Engineer: The target is a YqgF/RNase H-like domain-containing protein from Selenomonadaceae, with this sequence: MMCVAAVDPGRDKCGLAIVKEDDATLFRRVIRTAELEAELSAAQKTYAFSALVLGNGTTSKQAESRIRKALCMPVHVVDEYRTTELAKRAYWRIHPRTGWRRFLPATMLVPPEPVDDLVAVILARRYLAAKKESQEMRSTEE

The starting binder is a nanobody, numbered sequentially along its chain: QVQLQESGGGLVQAGGSLRLSCAASGSILSYAIWGWYRQAPGKQREFVAISFIDLIRYAGSVKGRFTISRDNAKNTVYLQMNSLEPEDTAVYYCNVEIEGDEYWGQGTQVTVSA

Structure prediction before any mutation:
Amino acid sequence: MMCVAAVDPGRDKCGLAIVKEDDATLFRRVIRTAELEAELSAAQKTYAFSALVLGNGTTSKQAESRIRKALCMPVHVVDEYRTTELAKRAYWRIHPRTGWRRFLPATMLVPPEPVDDLVAVILARRYLAAKKESQEMRSTEE
Amino acid sequence: QVQLQESGGGLVQAGGSLRLSCAASGSILSYAIWGWYRQAPGKQREFVAISFIDLIRYAGSVKGRFTISRDNAKNTVYLQMNSLEPEDTAVYYCNVEIEGDEYWGQGTQVTVSA
């Protein structure tokens, strides 16, 4: 079963995830942006991913250039629409708020830890879902 | 528009097991937030379990006895309930959040007799 790497690019931190085509998350970690190429190289030695999904955020073009120089595989830039918002909401539903935080909407709170790795998983799953839908439409028409 | 249908509820003796299912219709994304909640007569609806990608959390009262899982190919989430107690008697509701929109099922009754 093939897997893909996904990167949520950021100025100082990136989210990195390795996700199988059946949506299993093999690996996820928040990494330092300065170590992007080294982290991708290490992940490739452990996981046989053949494509990379990259979010289209503010630092996306810089990350894309670094990734294309470091890896010989397809890079798919995908829309990050509302991924950070979803990751933050999921964080607070998984990690219950205590004390005064219980009285504020989750959208007013910043999670105490980065959620970039969760965003990377979402990007991978969006890409894989779109790929599966396209393949199913071709099969039905043929 | 997502519609949710719970099933698998029923009457069971204390110490027994049940497996609840929640099947979704419509467009469901594999990164949706899935949850189970329950409401006993005269009480507020309470959290039971939640799943988001590889993250899972349980209410303290069910941890170790209940297991949430899902089958993305079937658009279905499950709640395996073991070592059931009379205090687990409630209507169990499936909850899904997709892109900020929440959807609820109609619920399935679970009754645990002493």
């Amino acid at each position: 079963m093939m897997c893909v790497a996904a990167v949520d690019p950021g100025r100082d931190k990136c989210g990195l995830a390795i996700v199988k085509e059946d949506d299993a998350t093999l690996f996820r970690r928040v990494i330092r942006t300065a170590e992007l190429e080294a982290e991708l190289s290490a992940a490739q030695k452990t996981y046989a991913f053949s494509a990379l999904v990259l979010g289209n955020g503010t630092t996306s073009k810089q990350a894309e250039s670094r990734i294309r120089k470091a890896l010989c595989m397809p890079v798919h830039v995908v829309d990050e629409y509302r991924t950070t918002e979803l990751a933050k909401r999921a964080y607070w539903r998984i990690h219950p708020r205590t004390g005064w935080r219980r009285f504020l909407p989750a959208t007013m709170l910043v999670p105490p830890e980065p959620v970039d790795d969760l965003v990377a998983v979402i990007l991978a799953r969006r890409y894989l879902a779109a790929k599966k839908e396209s393949q199913e439409m071709r099969s039905t028409e043929e | 528009q997502v519609q949710l249908q719970e099933s698998g509820g029923g009457l069971v003796q204390a110490g027994g097991s049940l497996r609840l299912s929640c099947a979704a219709s419509g467009s469901i994304l594999s990164y949706a937030i899935w949850g189970w909640y329950r409401q006993a007569p005269g009480k507020q609806r309470e959290f039971v379990a939640i799943s988001f990608i590889d993250l899972i959390r349980y209410a303290g009262s069910v941890k170790g006895r209940f297991t949430i899982s899902r089958d993305n190919a079937k658009n279905t989430v499950y709640l395996q309930m073991n070592s059931l107690e009379p205090e687990d008697t409630a209507v169990y509701y499936c909850n899904v959040e997709i892109e900020g929109d929440e959807y609820w099922g109609q619920g399935t009754q679970v009754t645990v007799s002493a």

Where do they meet?

Analyst: Mainly along target helices, where hydrophobic L86, A90, I94, L118, V121 and I122 lie among R89, R93, R125 and R126. The binder's CDR1 and CDR2 cover the hydrophobic part, while its CDR3 glutamates and CDR2 D54 pair with target arginines. Every structure and outcome here comes from prediction, and none from measurement.

Engineer: What does I to Y at position 53, in CDR2, do?

Analyst: It is predicted to be very damaging. Tyrosine still lies against the target's V121 and R125, as isoleucine does, but binder S30 loses its hydrogen bonds to D23 and R125, and binder Y31 loses its bond to R126. The larger ring may push CDR1 out of position.

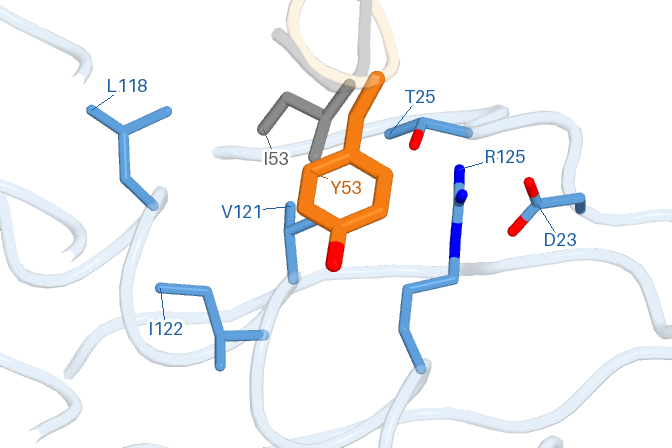
I to Y at position 53, with the old side chain gray, the new one orange and target residues, including V121 and R125, blue. In every panel, a dashed line is a polar contact in that particular model; the text goes by what most predictions agree on, which may be fewer bonds.

Engineer: Suppose that swap comes with I to F at position 33, F to Y at 52 and I to L at 56?

Analyst: The calculation strongly disfavors the set. No reliable arrangement emerges to replace the baseline's, where binder I33 meets A90 and R93, F52 meets A90, I94 and I122, and I56 only grazes I94. Crowding is plausible, but the swaps cannot be judged separately.

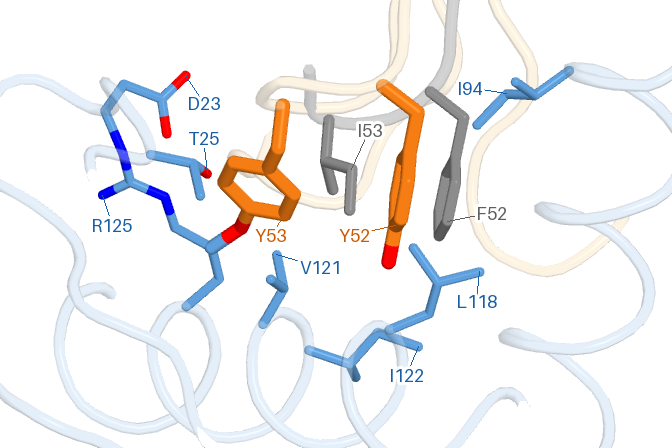
F to Y at position 52 and I to Y at 53, near target I94, V121, I122 and R125.

Engineer: And R to Y at position 57, also in CDR2?

Analyst: That is predicted to diminish binding sharply. Arginine hydrogen-bonds to the backbone of target R93 and I94 and rests against I94 and P96. Tyrosine touches I94 and H95 without those bonds, which suggests that arginine's long reach and donor groups suit this helix end.

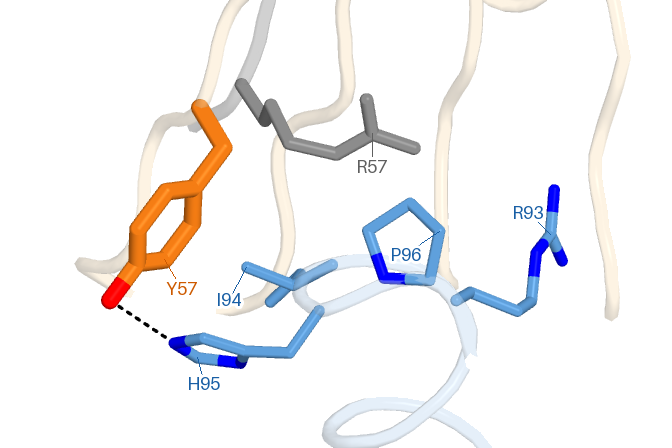
R to Y at position 57, beside target R93, I94, H95 and P96.

Engineer: How about I to W at position 33, F to Y at 52, E to Y at 99 and G to E at 100?

Analyst: Together they are predicted to be highly deleterious, and the binder's placement becomes uncertain. The variant enlarges side chains facing target A90 and removes the acid that pairs with R126. Either could contribute.

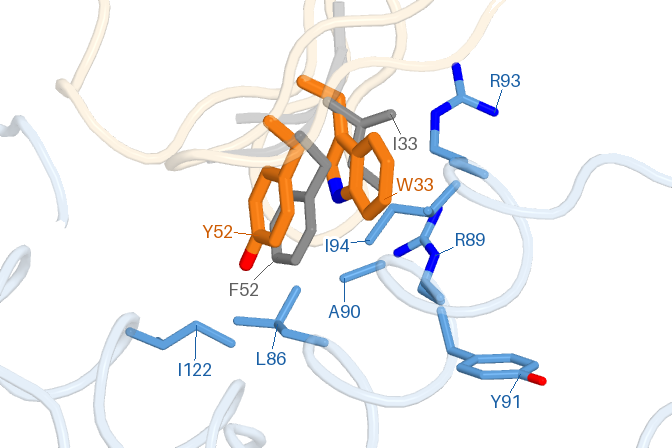
I to W at position 33 and F to Y at 52, near target A90, R93, I94 and I122.

Engineer: What about G to F at position 100 alone, in CDR3?

Analyst: This swap is predicted to boost binding. Glycine has no lasting contact, whereas the ring settles against target R82, E85, L86 and R89. It probably buries the leucine and the nonpolar stems of the charged side chains. Although binder R57 loses its side-chain packing against I94, F100 joins the baseline.

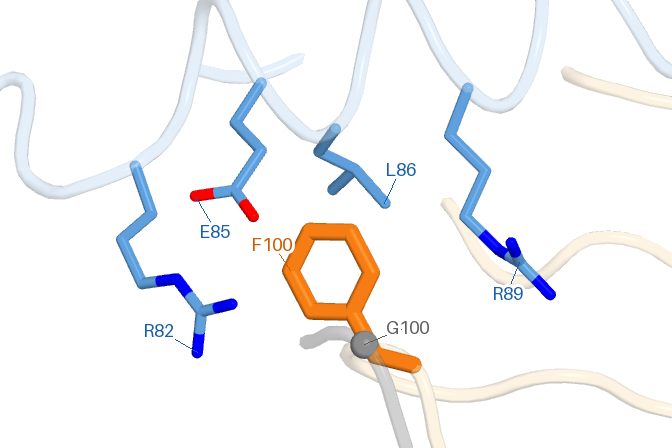
G to F at position 100, with target R82, E85, L86 and R89.

Engineer: What happens with L to Y at position 29, in CDR1?

Analyst: The predicted effect is neutral. Leucine makes no consistent contact, and tyrosine reaches target A129, apparently too peripheral a touch to matter. The baseline keeps leucine.

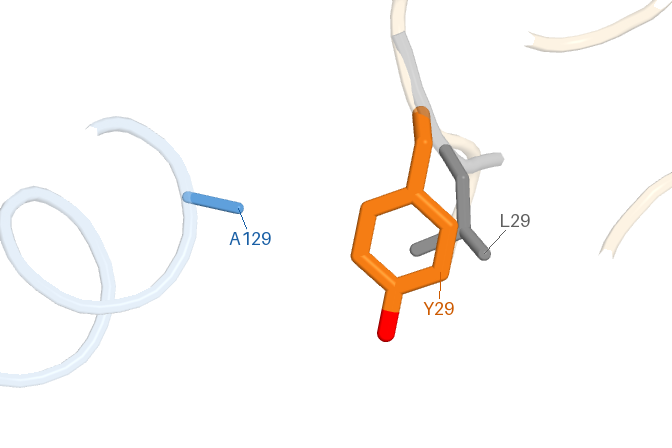
L to Y at position 29, next to target A129.

Engineer: And R to F at position 57?

Analyst: It is predicted to be very harmful. Phenylalanine leans on target I94 but gives up P96, and its ring cannot hydrogen-bond to the backbone of R93 and I94. As with tyrosine, nonpolar contact seems a poor substitute.

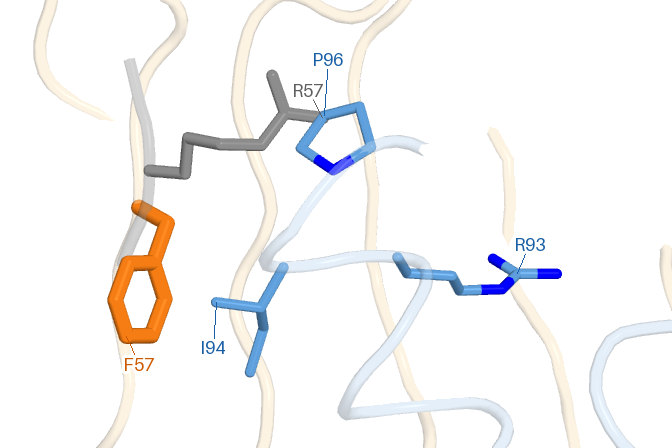
R to F at position 57, beside target R93, I94 and P96.

Engineer: Take I to E at position 33, I to L at 50, L to V at 55 and R to W at 57.

Analyst: That combination is heavily disfavored by the calculation, which finds no dependable binding mode. In the baseline, all these positions touch target R93 or I94. The variant introduces a charge beside A90, reshapes the hydrophobic contacts and removes binder R57, so no single cause stands out.

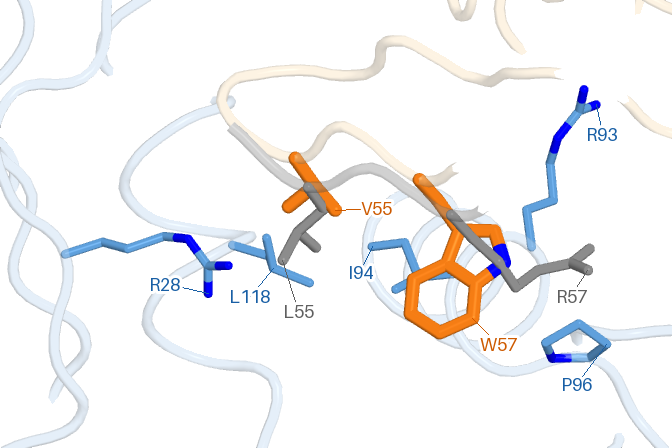
R to W at position 57 and L to V at 55, near target R28, I94, P96 and L118.

Engineer: What of S to H at position 51, I to V at 53, L to R at 55 and F to R at 100?

Analyst: The prediction is a steep drop in binding, with the complex poorly defined. Binder S51 has no regular contact to lose, and valine shortens the side chain facing V121. The new arginines replace hydrophobic residues near target R28, R82 and R89, so repulsion may play a part.

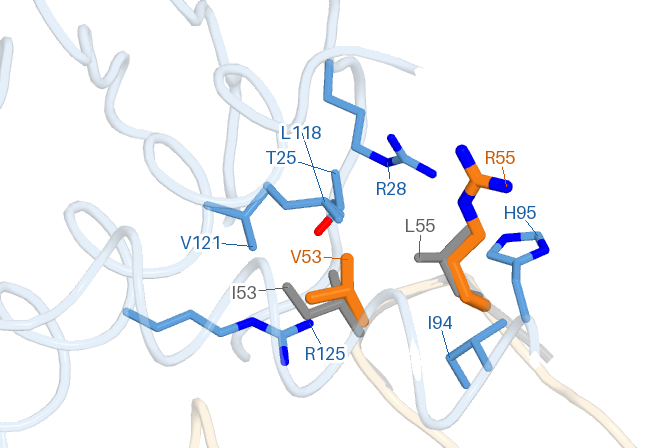
L to R at position 55 and I to V at 53, near target R28, I94, L118 and V121.

Engineer: How does R to H at position 57 fare?

Analyst: It is predicted to be damaging, though less so than tyrosine or phenylalanine. Histidine touches target I94 and P96 but misses the backbone hydrogen bonds, perhaps because it is too short. Retaining P96 may soften the loss.

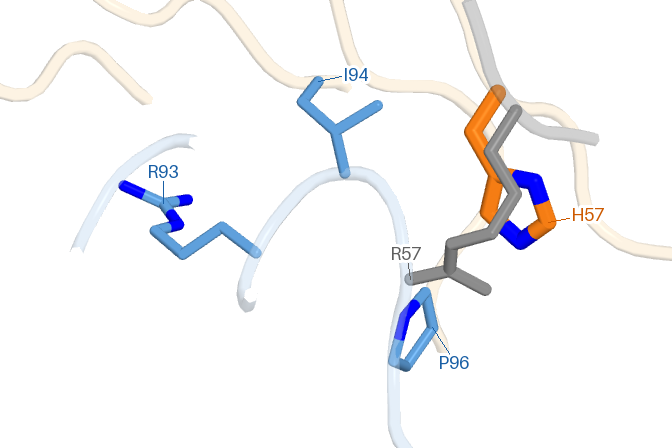
R to H at position 57, with target R93, I94 and P96.

Engineer: And F to E at position 100?

Analyst: The calculation disfavors it. Glutamate forms a salt bridge with target R82 but loses the ring's contact with E85, L86 and R89, while binder E97 shifts its packing from R89 to R93. An exposed ion pair seems worth less here than a covered surface.

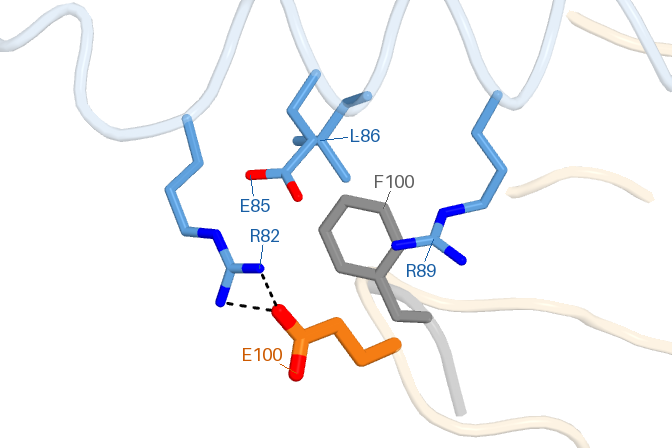
F to E at position 100, facing target R82, E85, L86 and R89.

Engineer: Consider I to L at position 53, L to I at 55, E to R at 97 and E to Q at 99.

Analyst: They are predicted to be severely deleterious as a group, leaving no trustworthy pose. The CDR2 swaps are conservative, but the CDR3 swaps remove the acids that pair with target R89, R93 and R126 and add a positive charge. Charge is the likelier explanation, though it is not isolated.

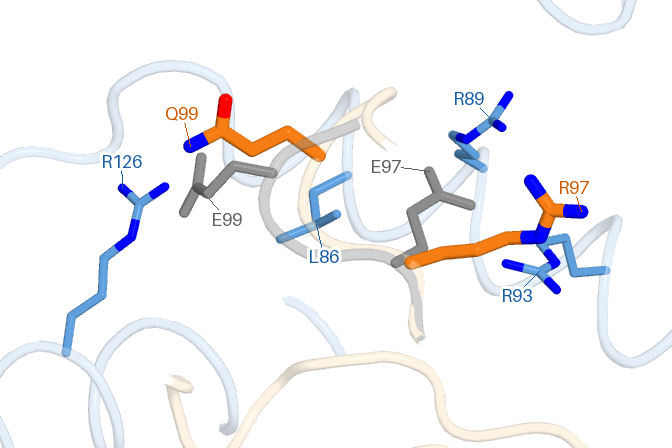
E to R at position 97 and E to Q at 99, overlaid on the baseline pose near target R89, R93 and R126.

Engineer: What does L to W at position 55 do?

Analyst: It is predicted to diminish binding. Tryptophan keeps target I94 and L118, adds Y91 and H95, and lets binder R57 settle against I94 again, but it leaves R28. The contacts do not clearly explain the decline.

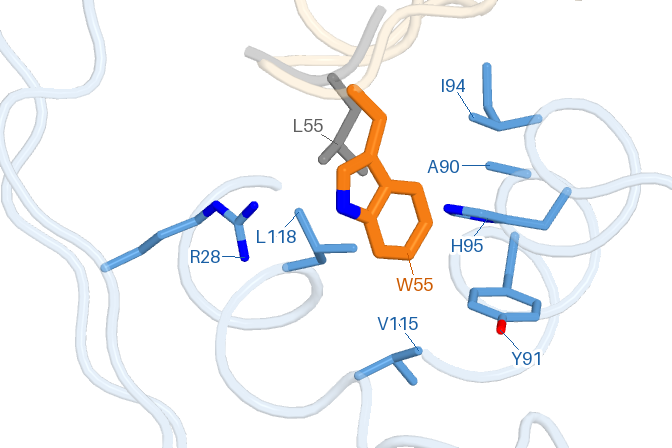
L to W at position 55, among target R28, Y91, I94, H95 and L118.

Engineer: And I to D at position 53, D to Y at 54, R to A at 57 and F to D at 100?

Analyst: That variant is predicted to be very harmful, and its docking is unresolved. Aspartates replace hydrophobic residues facing target V121 and L86, and the side chains that bind R28 and the backbone of R93 and I94 are gone. Several losses probably add up.

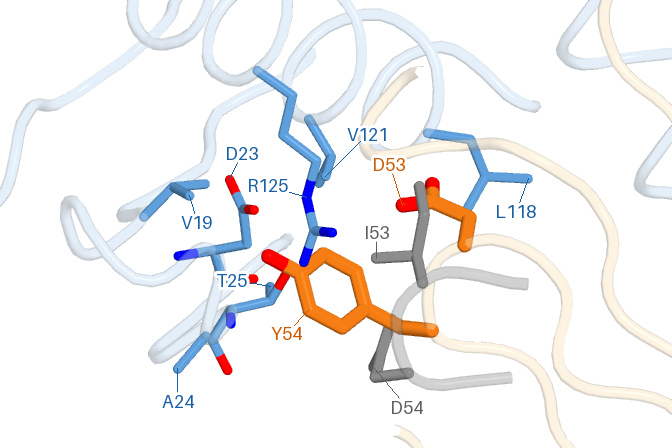
D to Y at position 54 and I to D at 53, superimposed on the baseline pose near target D23, T25, V121 and R125.

Engineer: How about L to G at position 55?

Analyst: It is strongly disfavored by the calculation, with no convincing placement. Leucine fills the space among target R28, I94 and L118, while glycine would leave it empty and may loosen CDR2. Given the tryptophan result, a medium-sized hydrophobic residue appears to fit best.

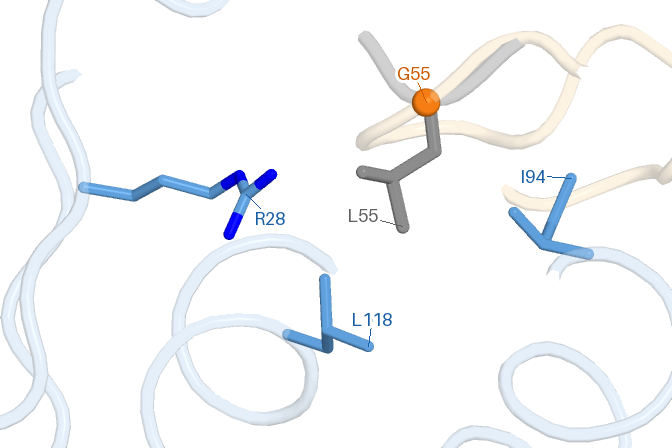
L to G at position 55, overlaid on the baseline pose beside target R28, I94 and L118.

Engineer: What about F to W at position 52, I to L at 53, I to T at 56 and I to V at 98?

Analyst: The set is predicted to be advantageous. Tryptophan keeps target A90, I94 and I122 and extends to A87 and L118. Leucine keeps V121 and R125 and also reaches L118. Positions 56 and 98 make no stable contact before or after, and target D23 now hydrogen-bonds to binder N72 instead of S30. Fuller coverage of the hydrophobic patch may explain the gain, but no swap can be credited alone. All four enter the baseline.

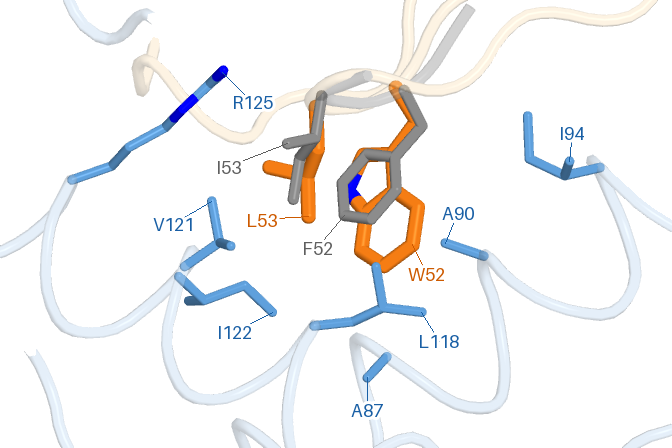
F to W at position 52 and I to L at 53, with target A87, A90, I94, L118, V121, I122 and R125.

Engineer: And Y to F at position 31, N to D at 95, E to K at 97 and F to S at 100?

Analyst: Together they are predicted to be very damaging. Binder F31 still touches I122 and R126 but loses L86, R125 and the hydrogen bond to R126. Binder D95 only brushes R93, where asparagine makes a hydrogen bond. Lysine trades the salt bridges with R89 and R93 for a like charge near R93, and serine abandons the ring's patch. Binder I33 also loses R93, and E99 its bridge to R126, so the harm looks distributed.

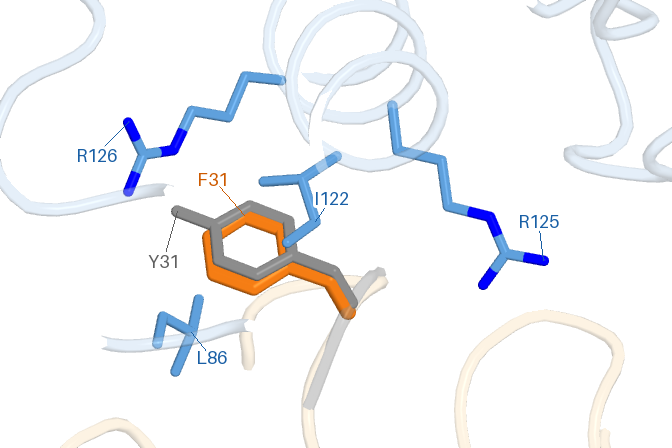
Y to F at position 31, near target L86, I122, R125 and R126.

Engineer: Which design comes out best overall?

Analyst: The one carrying W52, L53, T56, V98 and F100, which has a confidently modelled interface and is predicted to bind better than the start: QVQLQESGGGLVQAGGSLRLSCAASGSILSYAIWGWYRQAPGKQREFVAISWLDLTRYAGSVKGRFTISRDNAKNTVYLQMNSLEPEDTAVYYCNVEVEFDEYWGQGTQVTVSA

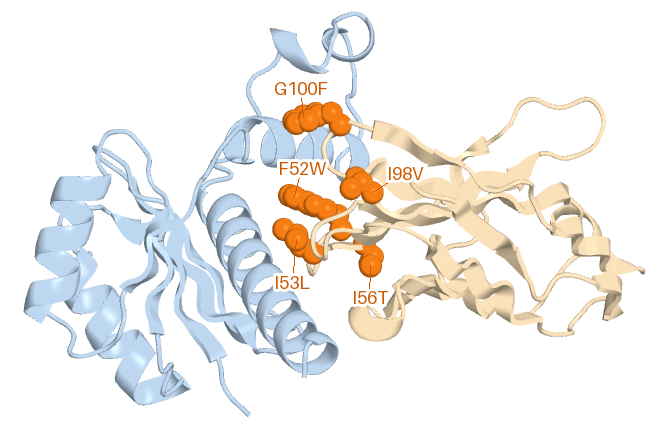
The whole final complex, with the target pale blue, the binder pale orange and side chains that differ from the start as orange spheres.

Engineer: So what does this target want from a binder?

Analyst: The predictions favor well-fitted hydrophobic side chains surrounded by polar partners. That means an aromatic at binder position 52 over target A90, I94 and I122, medium aliphatic residues at 53 and 55 near V121 and L118, and phenylalanine at 100 against L86. Arginine at 57 is preferred for its hydrogen bonds to the target backbone. The best design also keeps binder Y31, N95, D54, E97 and E99 as partners for target arginines, although these change only in combinations.

The predictions argue against tyrosine at 53, glycine or tryptophan at 55, rings at 57 and glutamate in place of F100. More tentatively, they disfavor positive charges facing the target's arginines.